Student: A glutamate sits among the hydrophobic side chains of one helix in our target, the putative pre-16S rRNA nuclease of Bacteroides fragilis. How does the nanobody meet it?

The target is: MSRIVAIDYGRKRTGIAVSDTMQIIANGLTTVPTHELLDFITNYVKQESVERIIIGLPKQMNNEVSENMKNIEPFVRSLKKRLPDMPVEYVDERFTSVLAHRTMLEAGLKKKDRQNKALVDEISATIILQSYLETKRL

The starting binder is: QVQLQESGGGLVQAGGSLRLSCAASGTILGIFSAGWYRQAPGKEREFVATINLLGTTAYADSVKGRFTISRDNAKNTVYLQMNSLKPEDTAVYYCAVTVPGSEGERYWGQGTQVTVSS

The two are predicted to dock like this:
């Protein structure tokens, strides 16, 4: 088996998480400036065995697609051009922000750390990925 | 600079128990994942157990059911409870953590010796 990569796409910053090769545990990898994201992911996949890339879809409470989606689709199009055999899947992240904040509180992160935007993005990507891994097992 | 200090190692008879601790200090933004690895003389360092920020755990097959990883985020400390110890568990045990923004790089402790006599 190989890794799954999760992307929490943001307009300016993008959080990235990866699984282990057995697809049991999600870990935060990094946060990158979004304009560097395509090169980062392309390079990562060349160096590591990746089975699939998942991307959080930032839907609103009524299941409507957010304005951020208009930025995500050109990115995915470019990604598939560079990695034509890499499956890319959207996942619903509607409640991920609430879960990310709750998870940070329960893990004991202090207020200063919870206000660190890059850390929040990385944790959000981890939550997206861990939820995906657990749903896949059901 | 992240510093990791392992403790709790020692000499124990087969069937016994030990609890390892790994206290982290220095500038870290949280523990996204922490783990225990071990290295016996003449062997490669091998994975033992890991825990992520969400509390999800994974274990090497050789220790499942006998070892339990846990952590106390308020103390920035990771634990490994080792029960039903066997002579083949004899090794130097290393704590490792992955710190945010490090692209998966690990920081390692200096290790603590565990010796299981028959």
């Amino acid at each position: 088996m190989s890794r799954i990569v999760a992307i929490d796409y943001g307009r300016k910053r993008t959080g990235i998480a990866v699984s282990d090769t057995m697809q049991i545990i999600a870990n935060g990898l990094t946060t990158v400036p979004t304009h560097e994201l395509l090169d980062f992911i392309t390079n990562y996949v060349k160096q590591e065995s990746v089975e699939r890339i998942i991307i959080g879809l930032p839907k609103q409470m009524n299941n409507e697609v957010s304005e951020n989606m208009k930025n995500i689709e050109p990115f995915v199009r470019s990604l598939k051009k560079r990695l034509p055999d890499m499956p890319v899947e959207y996942v619903d992240e509607r409640f991920t922000s609430v879960l990310a904040h709750r998870t940070m509180l329960e893990a004991g992160l202090k207020k200063k750390d919870r206000q660190n935007k890059a850390l929040v993005d990385e944790i959000s990507a981890t939550i997206i990925l861990q939820s995906y891994l657990e749903t896949k097992r059901l | 600079q992240v510093q990791l200090q392992e403790s709790g190692g020692g000499l124990v008879q087969a069937g016994g128990s030990l609890r390892l601790s790994c206290a982290a200090s220095g500038t870290i933004l949280g523990i996204f994942s922490a783990g225990w690895y071990r290295q016996a003389p003449g062997k490669e360092r091998e994975f033992v157990a890991t825990i992520n920020l969400l509390g999800t755990t994974a274990y090497a097959d050789s220790v499942k059911g006998r070892f339990t990883i846990s952590r106390d985020n308020a103390k920035n400390t990771v634990y490994l409870q080792m029960n039903s110890l066997k002579p083949e568990d004899t090794a130097v045990y290393y704590c490792a953590v992955t710190v945010p923004g490090s692209e998966g790089e690990r920081y390692w402790g200096q290790g603590t010796q565990v010796t299981v006599s028959s």

Tutor: That is target Glu122, numbering each chain sequentially rather than by an antibody scheme. It accepts a backbone hydrogen bond from binder Gly101 in CDR3. CDR1 lies against the same helix, while CDR2 covers target Ile25 and Gln130. All structures and outcomes here are computed, not measured.

Student: What does p.Phe32Tyr do in CDR1?

Tutor: The predicted effect is negative. Phenylalanine rests against target Leu119, Glu122 and Ile123. Tyrosine hydrogen-bonds to Glu122 and reaches target Gly28, but leaves both hydrophobic partners, apparently a poor trade. The starting design remains the current lead.

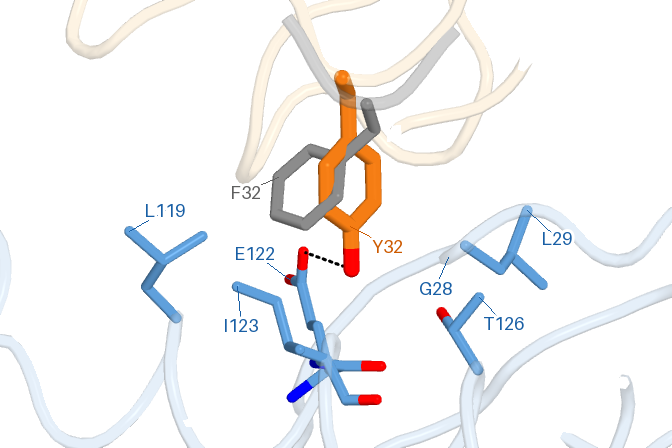
The p.Phe32Tyr edit, with the old side chain gray, the new one orange, and target residues including Gly28, Leu119, Glu122 and Ile123 blue. The close-ups each come from a single predicted structure, whose polar contacts are dashed; the text goes by what most predictions agree on, which may be fewer bonds.

Student: And p.Leu53Ser in CDR2?

Tutor: A predicted gain, making this mutant the current lead. Leucine contacts target Ala107 and Ile123, whereas serine only grazes Thr103 and Thr126. Binder Ile31 now meets target Ala107 and binder Leu54 meets target Thr126, although binder Phe32 loses target Leu119. The smaller residue may let its neighbours settle closer.

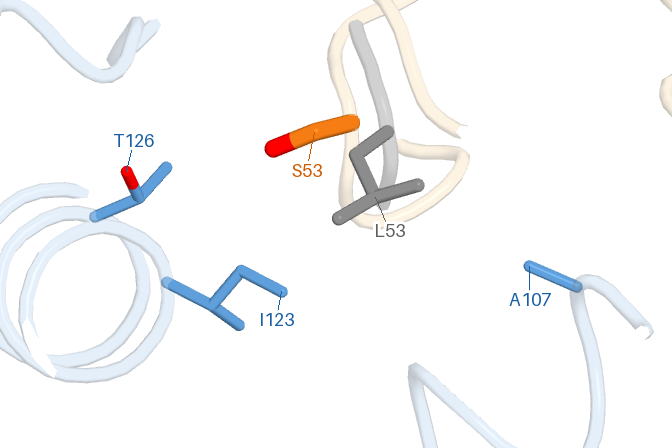
The p.Leu53Ser edit beside target Ala107, Ile123 and Thr126.

Student: What about p.Ile31Thr + p.Thr50Ser + p.Ala58Thr + p.Pro100Val, across all three CDRs?

Tutor: A large predicted loss. In the current lead, Ile31 sits against target Ala107, Leu109 and Leu119, Thr50 against target Ile25, and Pro100 against target Leu119; Ala58 skims target Ile24 and Ile25. The mutant cannot be placed reliably, and no single edit can be blamed.

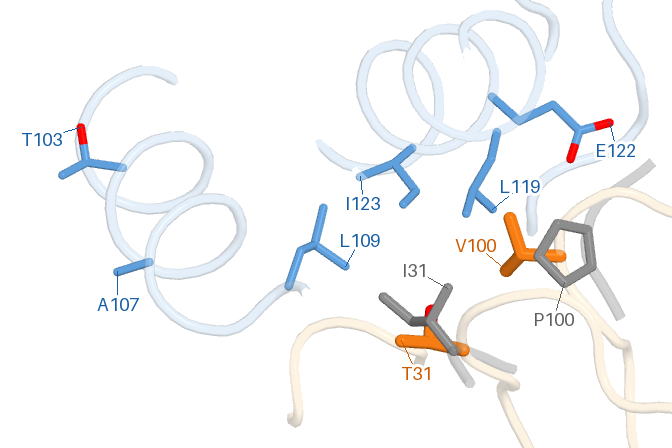
The p.Ile31Thr + p.Pro100Val edits near target Ala107, Leu109 and Leu119.

Student: How does p.Gly101Leu fare in CDR3?

Tutor: Its predicted effect is positive, and it joins the current lead. Leucine keeps the backbone hydrogen bond to target Glu122 and adds packing against Ala118, Leu119 and Glu122. It probably covers helix surface that glycine, lacking a side chain, leaves exposed.

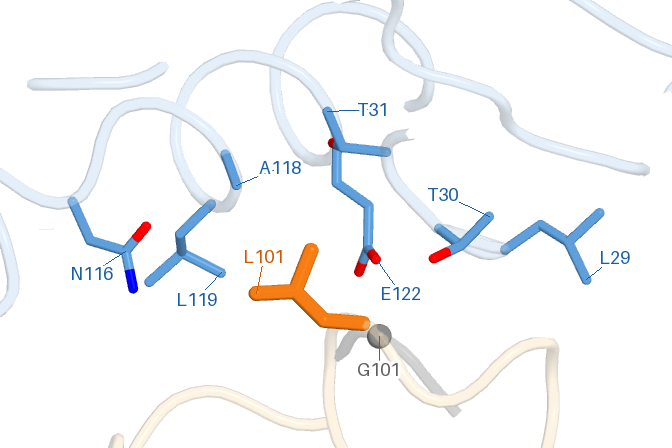
The p.Gly101Leu edit with target Ala118, Leu119 and Glu122.

Student: And p.Ala58Val in CDR2?

Tutor: The predicted effect is strongly negative. Alanine lightly brushes target Ile24 and Ile25, while the valine mutant has no dependable placement. Its branched side chain might crowd that loop in this design, but there are no new contacts to check.

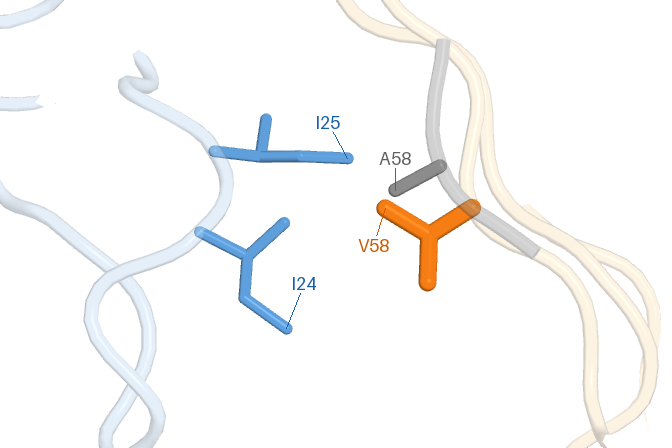
The p.Ala58Val edit beside target Ile24 and Ile25.

Student: What happens with p.Ser102Gly in CDR3?

Tutor: It brings a predicted loss. Serine grazes target Leu29 and Thr30, glycine only Leu29, and binder Ile31 picks up target Met104. These contacts explain little; glycine may make the loop too flexible.

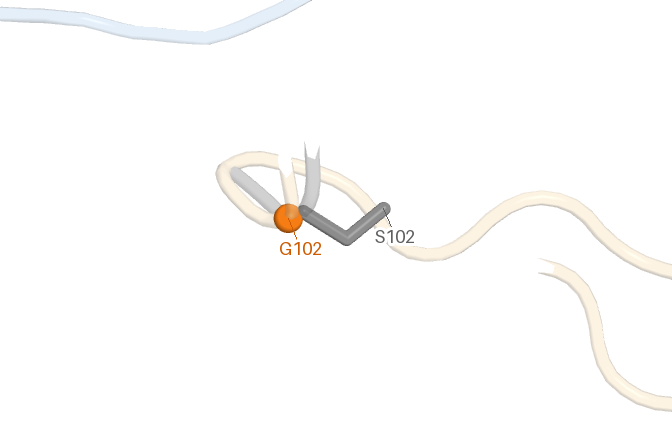
The p.Ser102Gly edit, with no target residue close enough to draw.

Student: What of p.Asn52Tyr in CDR2?

Tutor: The predicted loss is large. Asparagine lies against target Ile25 and hydrogen-bonds to Gln130 and the Ala26 backbone. With tyrosine, no trustworthy arrangement emerges. A bulky ring probably cannot reproduce the bonds of a compact amide, which is both donor and acceptor.

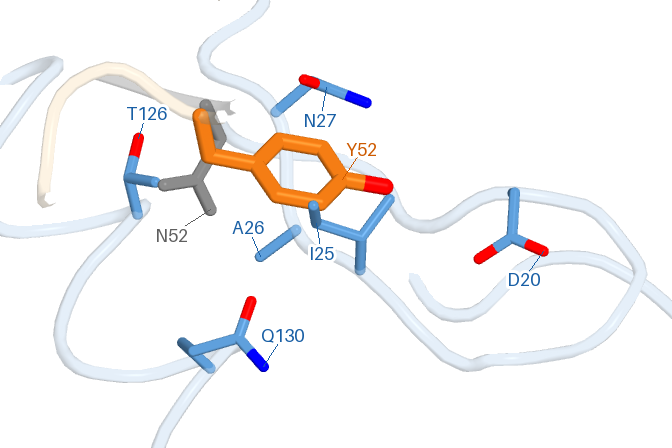
The p.Asn52Tyr mutant laid onto the earlier pose, near target Ile25, Ala26 and Gln130.

Student: And p.Leu101Ala in CDR3?

Tutor: This gives a large predicted loss. Leucine's helix packing and backbone bond to target Glu122 disappear, leaving alanine just brushing target Leu29. Binder Pro100 moves from target Leu119 to Glu122, and binder Glu103 loses target Leu29 and Thr30. Leucine seems to help seat the whole loop.

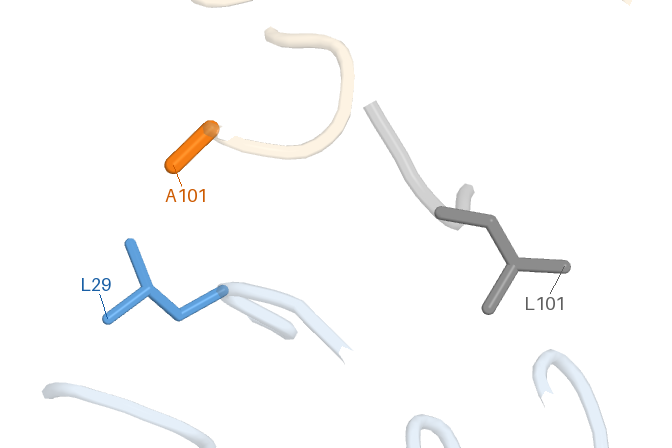
The p.Leu101Ala edit near target Leu29, with the old binder laid onto the new pose.

Student: How about p.Glu103Gly in the same loop?

Tutor: Its predicted effect is sharply negative. The backbone hydrogen bond to target Leu29 survives, and binder Gly104 also bonds there, but glutamate's packing against target Thr30 and Phe40 is gone. Backbone pairing with this strand apparently cannot replace a side chain lying across it.

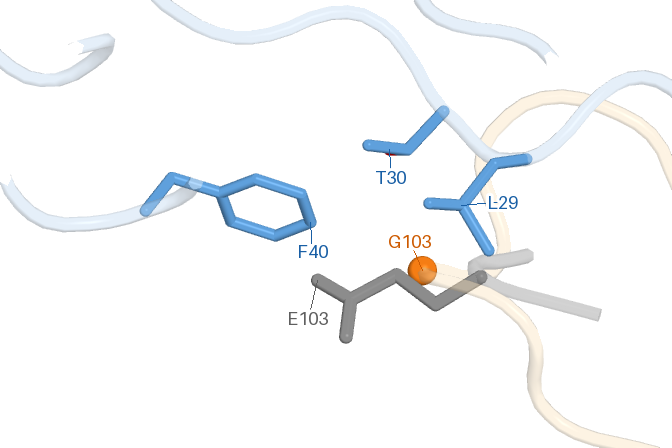
The p.Glu103Gly edit with target Leu29, Thr30 and Phe40.

Student: What does p.Thr57Pro do in CDR2?

Tutor: It causes a large predicted loss. Threonine only skims target Ile25; proline has no consistent contact, and the binder shifts position. Proline restricts the backbone and removes its amide hydrogen, which may distort CDR2.

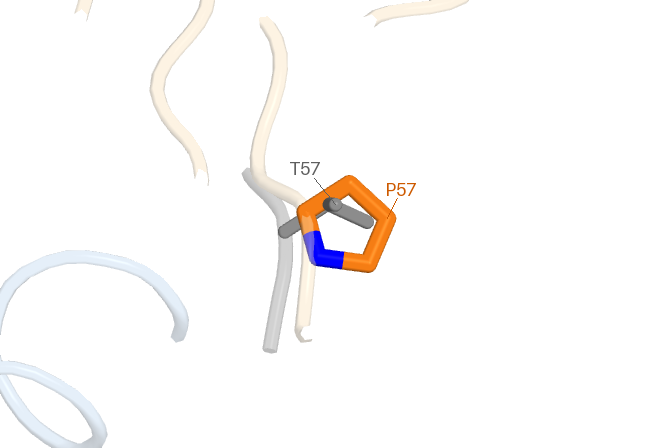
The p.Thr57Pro edit, with the old binder laid onto the new pose and no target residue close enough to draw.

Student: And p.Leu101Met in CDR3?

Tutor: The predicted effect is strongly negative. Methionine retains the backbone bond to target Glu122 and touches Ala118, but loses leucine's packing against Leu119 and Glu122. Binder Gly104 gains a backbone bond to target Leu29. Leucine's branched shape seems to matter beyond hydrophobicity alone.

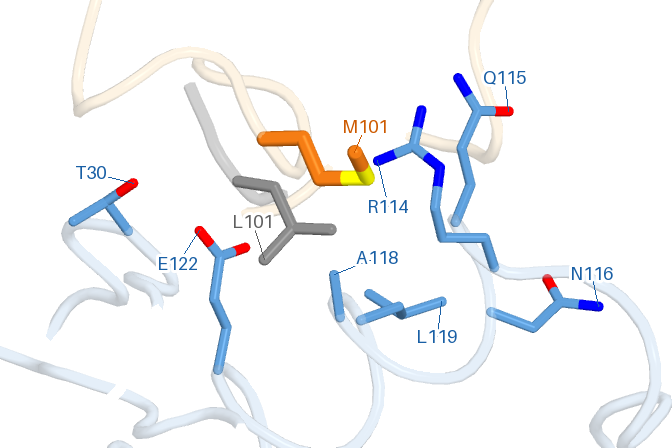
The p.Leu101Met edit beside target Ala118, Leu119 and Glu122.

Student: What about p.Phe32Asn + p.Ala58Val + p.Pro100Ser + p.Glu103Arg, across all three CDRs?

Tutor: A predicted gain, so all four enter the current lead. Phe32 has no lasting contact by now, whereas asparagine touches target Gly28 and hydrogen-bonds to its backbone. Val58 turns a light touch on target Ile24 and Ile25 into packing. Arg103, like glutamate, pairs its backbone with target Leu29 and lies against Thr30 and Phe40, suggesting that length matters more than charge. Ser100 only grazes target Leu119 and Glu122, giving up proline's packing on Leu119, and binder Ile31 loses target Leu109 and Leu119.

No edit can take the credit individually. Since p.Ala58Val alone gives a large predicted loss, its effect appears to depend on the accompanying edits.

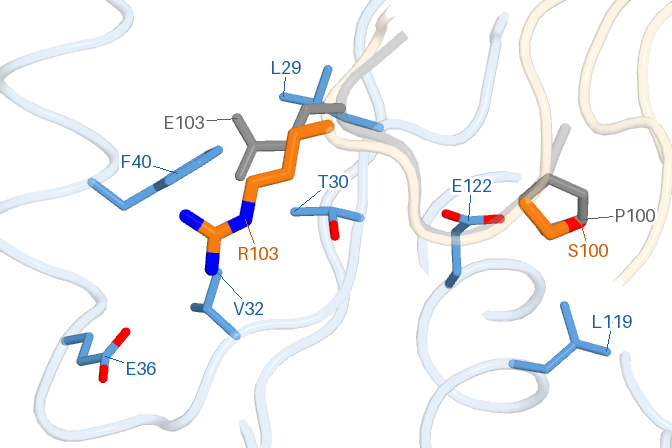
The p.Pro100Ser + p.Glu103Arg edits near target Leu29, Thr30, Phe40, Leu119 and Glu122.

Student: How does p.Ile28Thr fare in CDR1?

Tutor: The predicted effect is about neutral, so the current lead stays. Isoleucine has no stable contact, while threonine meets target Ala107 and Leu109. Binder Ile31 regains target Leu109 and Leu119, and binder Ser33 hydrogen-bonds to target Asn27, but binder Asn32 lets go of target Gly28. These changes may cancel.

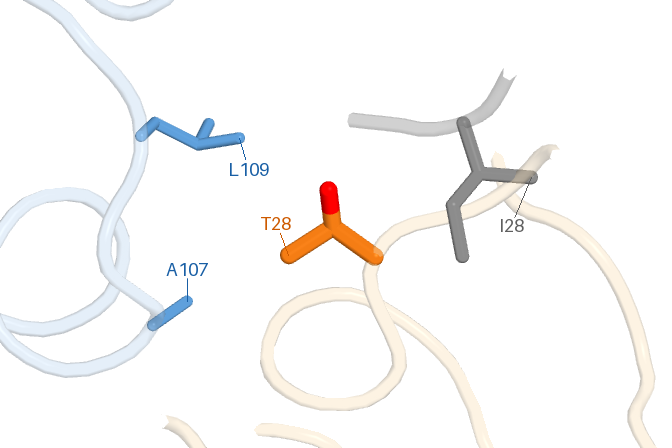
The p.Ile28Thr edit near target Ala107 and Leu109, with the old binder laid onto the new pose.

Student: And p.Thr57Glu in CDR2?

Tutor: The prediction is essentially unchanged, and the edit is not kept. Neither residue consistently reaches the target. Tolerating a charge here fits the idea that proline's problem lies in the backbone.

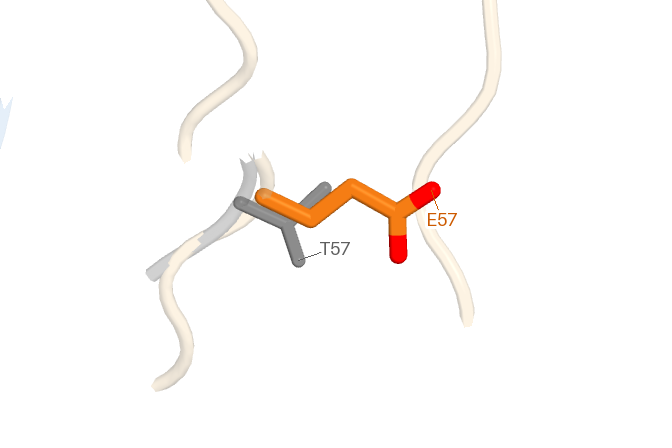
The p.Thr57Glu edit, with no target residue close enough to draw.

Student: What does p.Tyr59Phe do in CDR2?

Tutor: There is no clear predicted gain or loss, so tyrosine stays. Neither ring holds a target contact, so the hydroxyl probably contributes little to the interface.

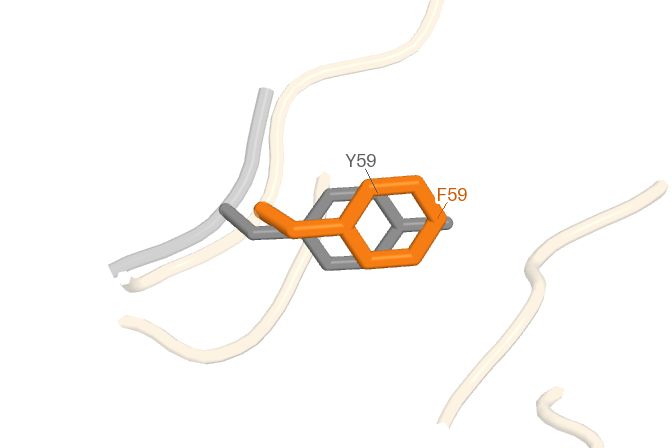
The p.Tyr59Phe edit, with no target residue close enough to draw.

Student: Which design comes out best?

Tutor: The one carrying p.Phe32Asn + p.Leu53Ser + p.Ala58Val + p.Pro100Ser + p.Gly101Leu + p.Glu103Arg. It shows a large predicted gain over the start, with a confidently modelled interface.

Its sequence is: QVQLQESGGGLVQAGGSLRLSCAASGTILGINSAGWYRQAPGKEREFVATINSLGTTVYADSVKGRFTISRDNAKNTVYLQMNSLKPEDTAVYYCAVTVSLSRGERYWGQGTQVTVSS

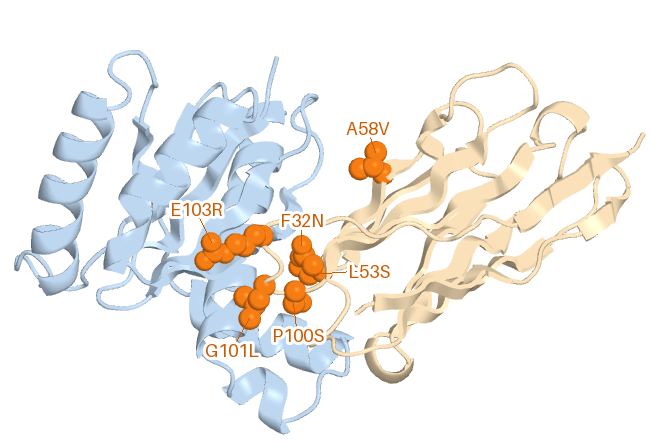
The final complex, with the target pale blue, the binder pale orange, and side chains that differ from the start as orange spheres.

Student: So what does this target want from a binder?

Tutor: In CDR3, the predictions favor leucine at 101, covering target Ala118, Leu119 and Glu122 while its backbone bonds to that glutamate. They also favor a long side chain at 103 across target Thr30 and Phe40, with backbone pairing to Leu29.

In CDR2, they favor a compact amide at 52 for target Ala26 and Gln130, and a small serine at 53. Around these, binder Thr50, Thr56 and Val58 enclose target Ile25, and binder Leu54 lies against target Thr126, Ile127 and Gln130. Val58, like Asn32 and Ser100 in the other loops, is supported only in combination.

They argue against tyrosine at binder positions 32 or 52, proline at 57, alanine or methionine at 101, and glycine at 102 or 103.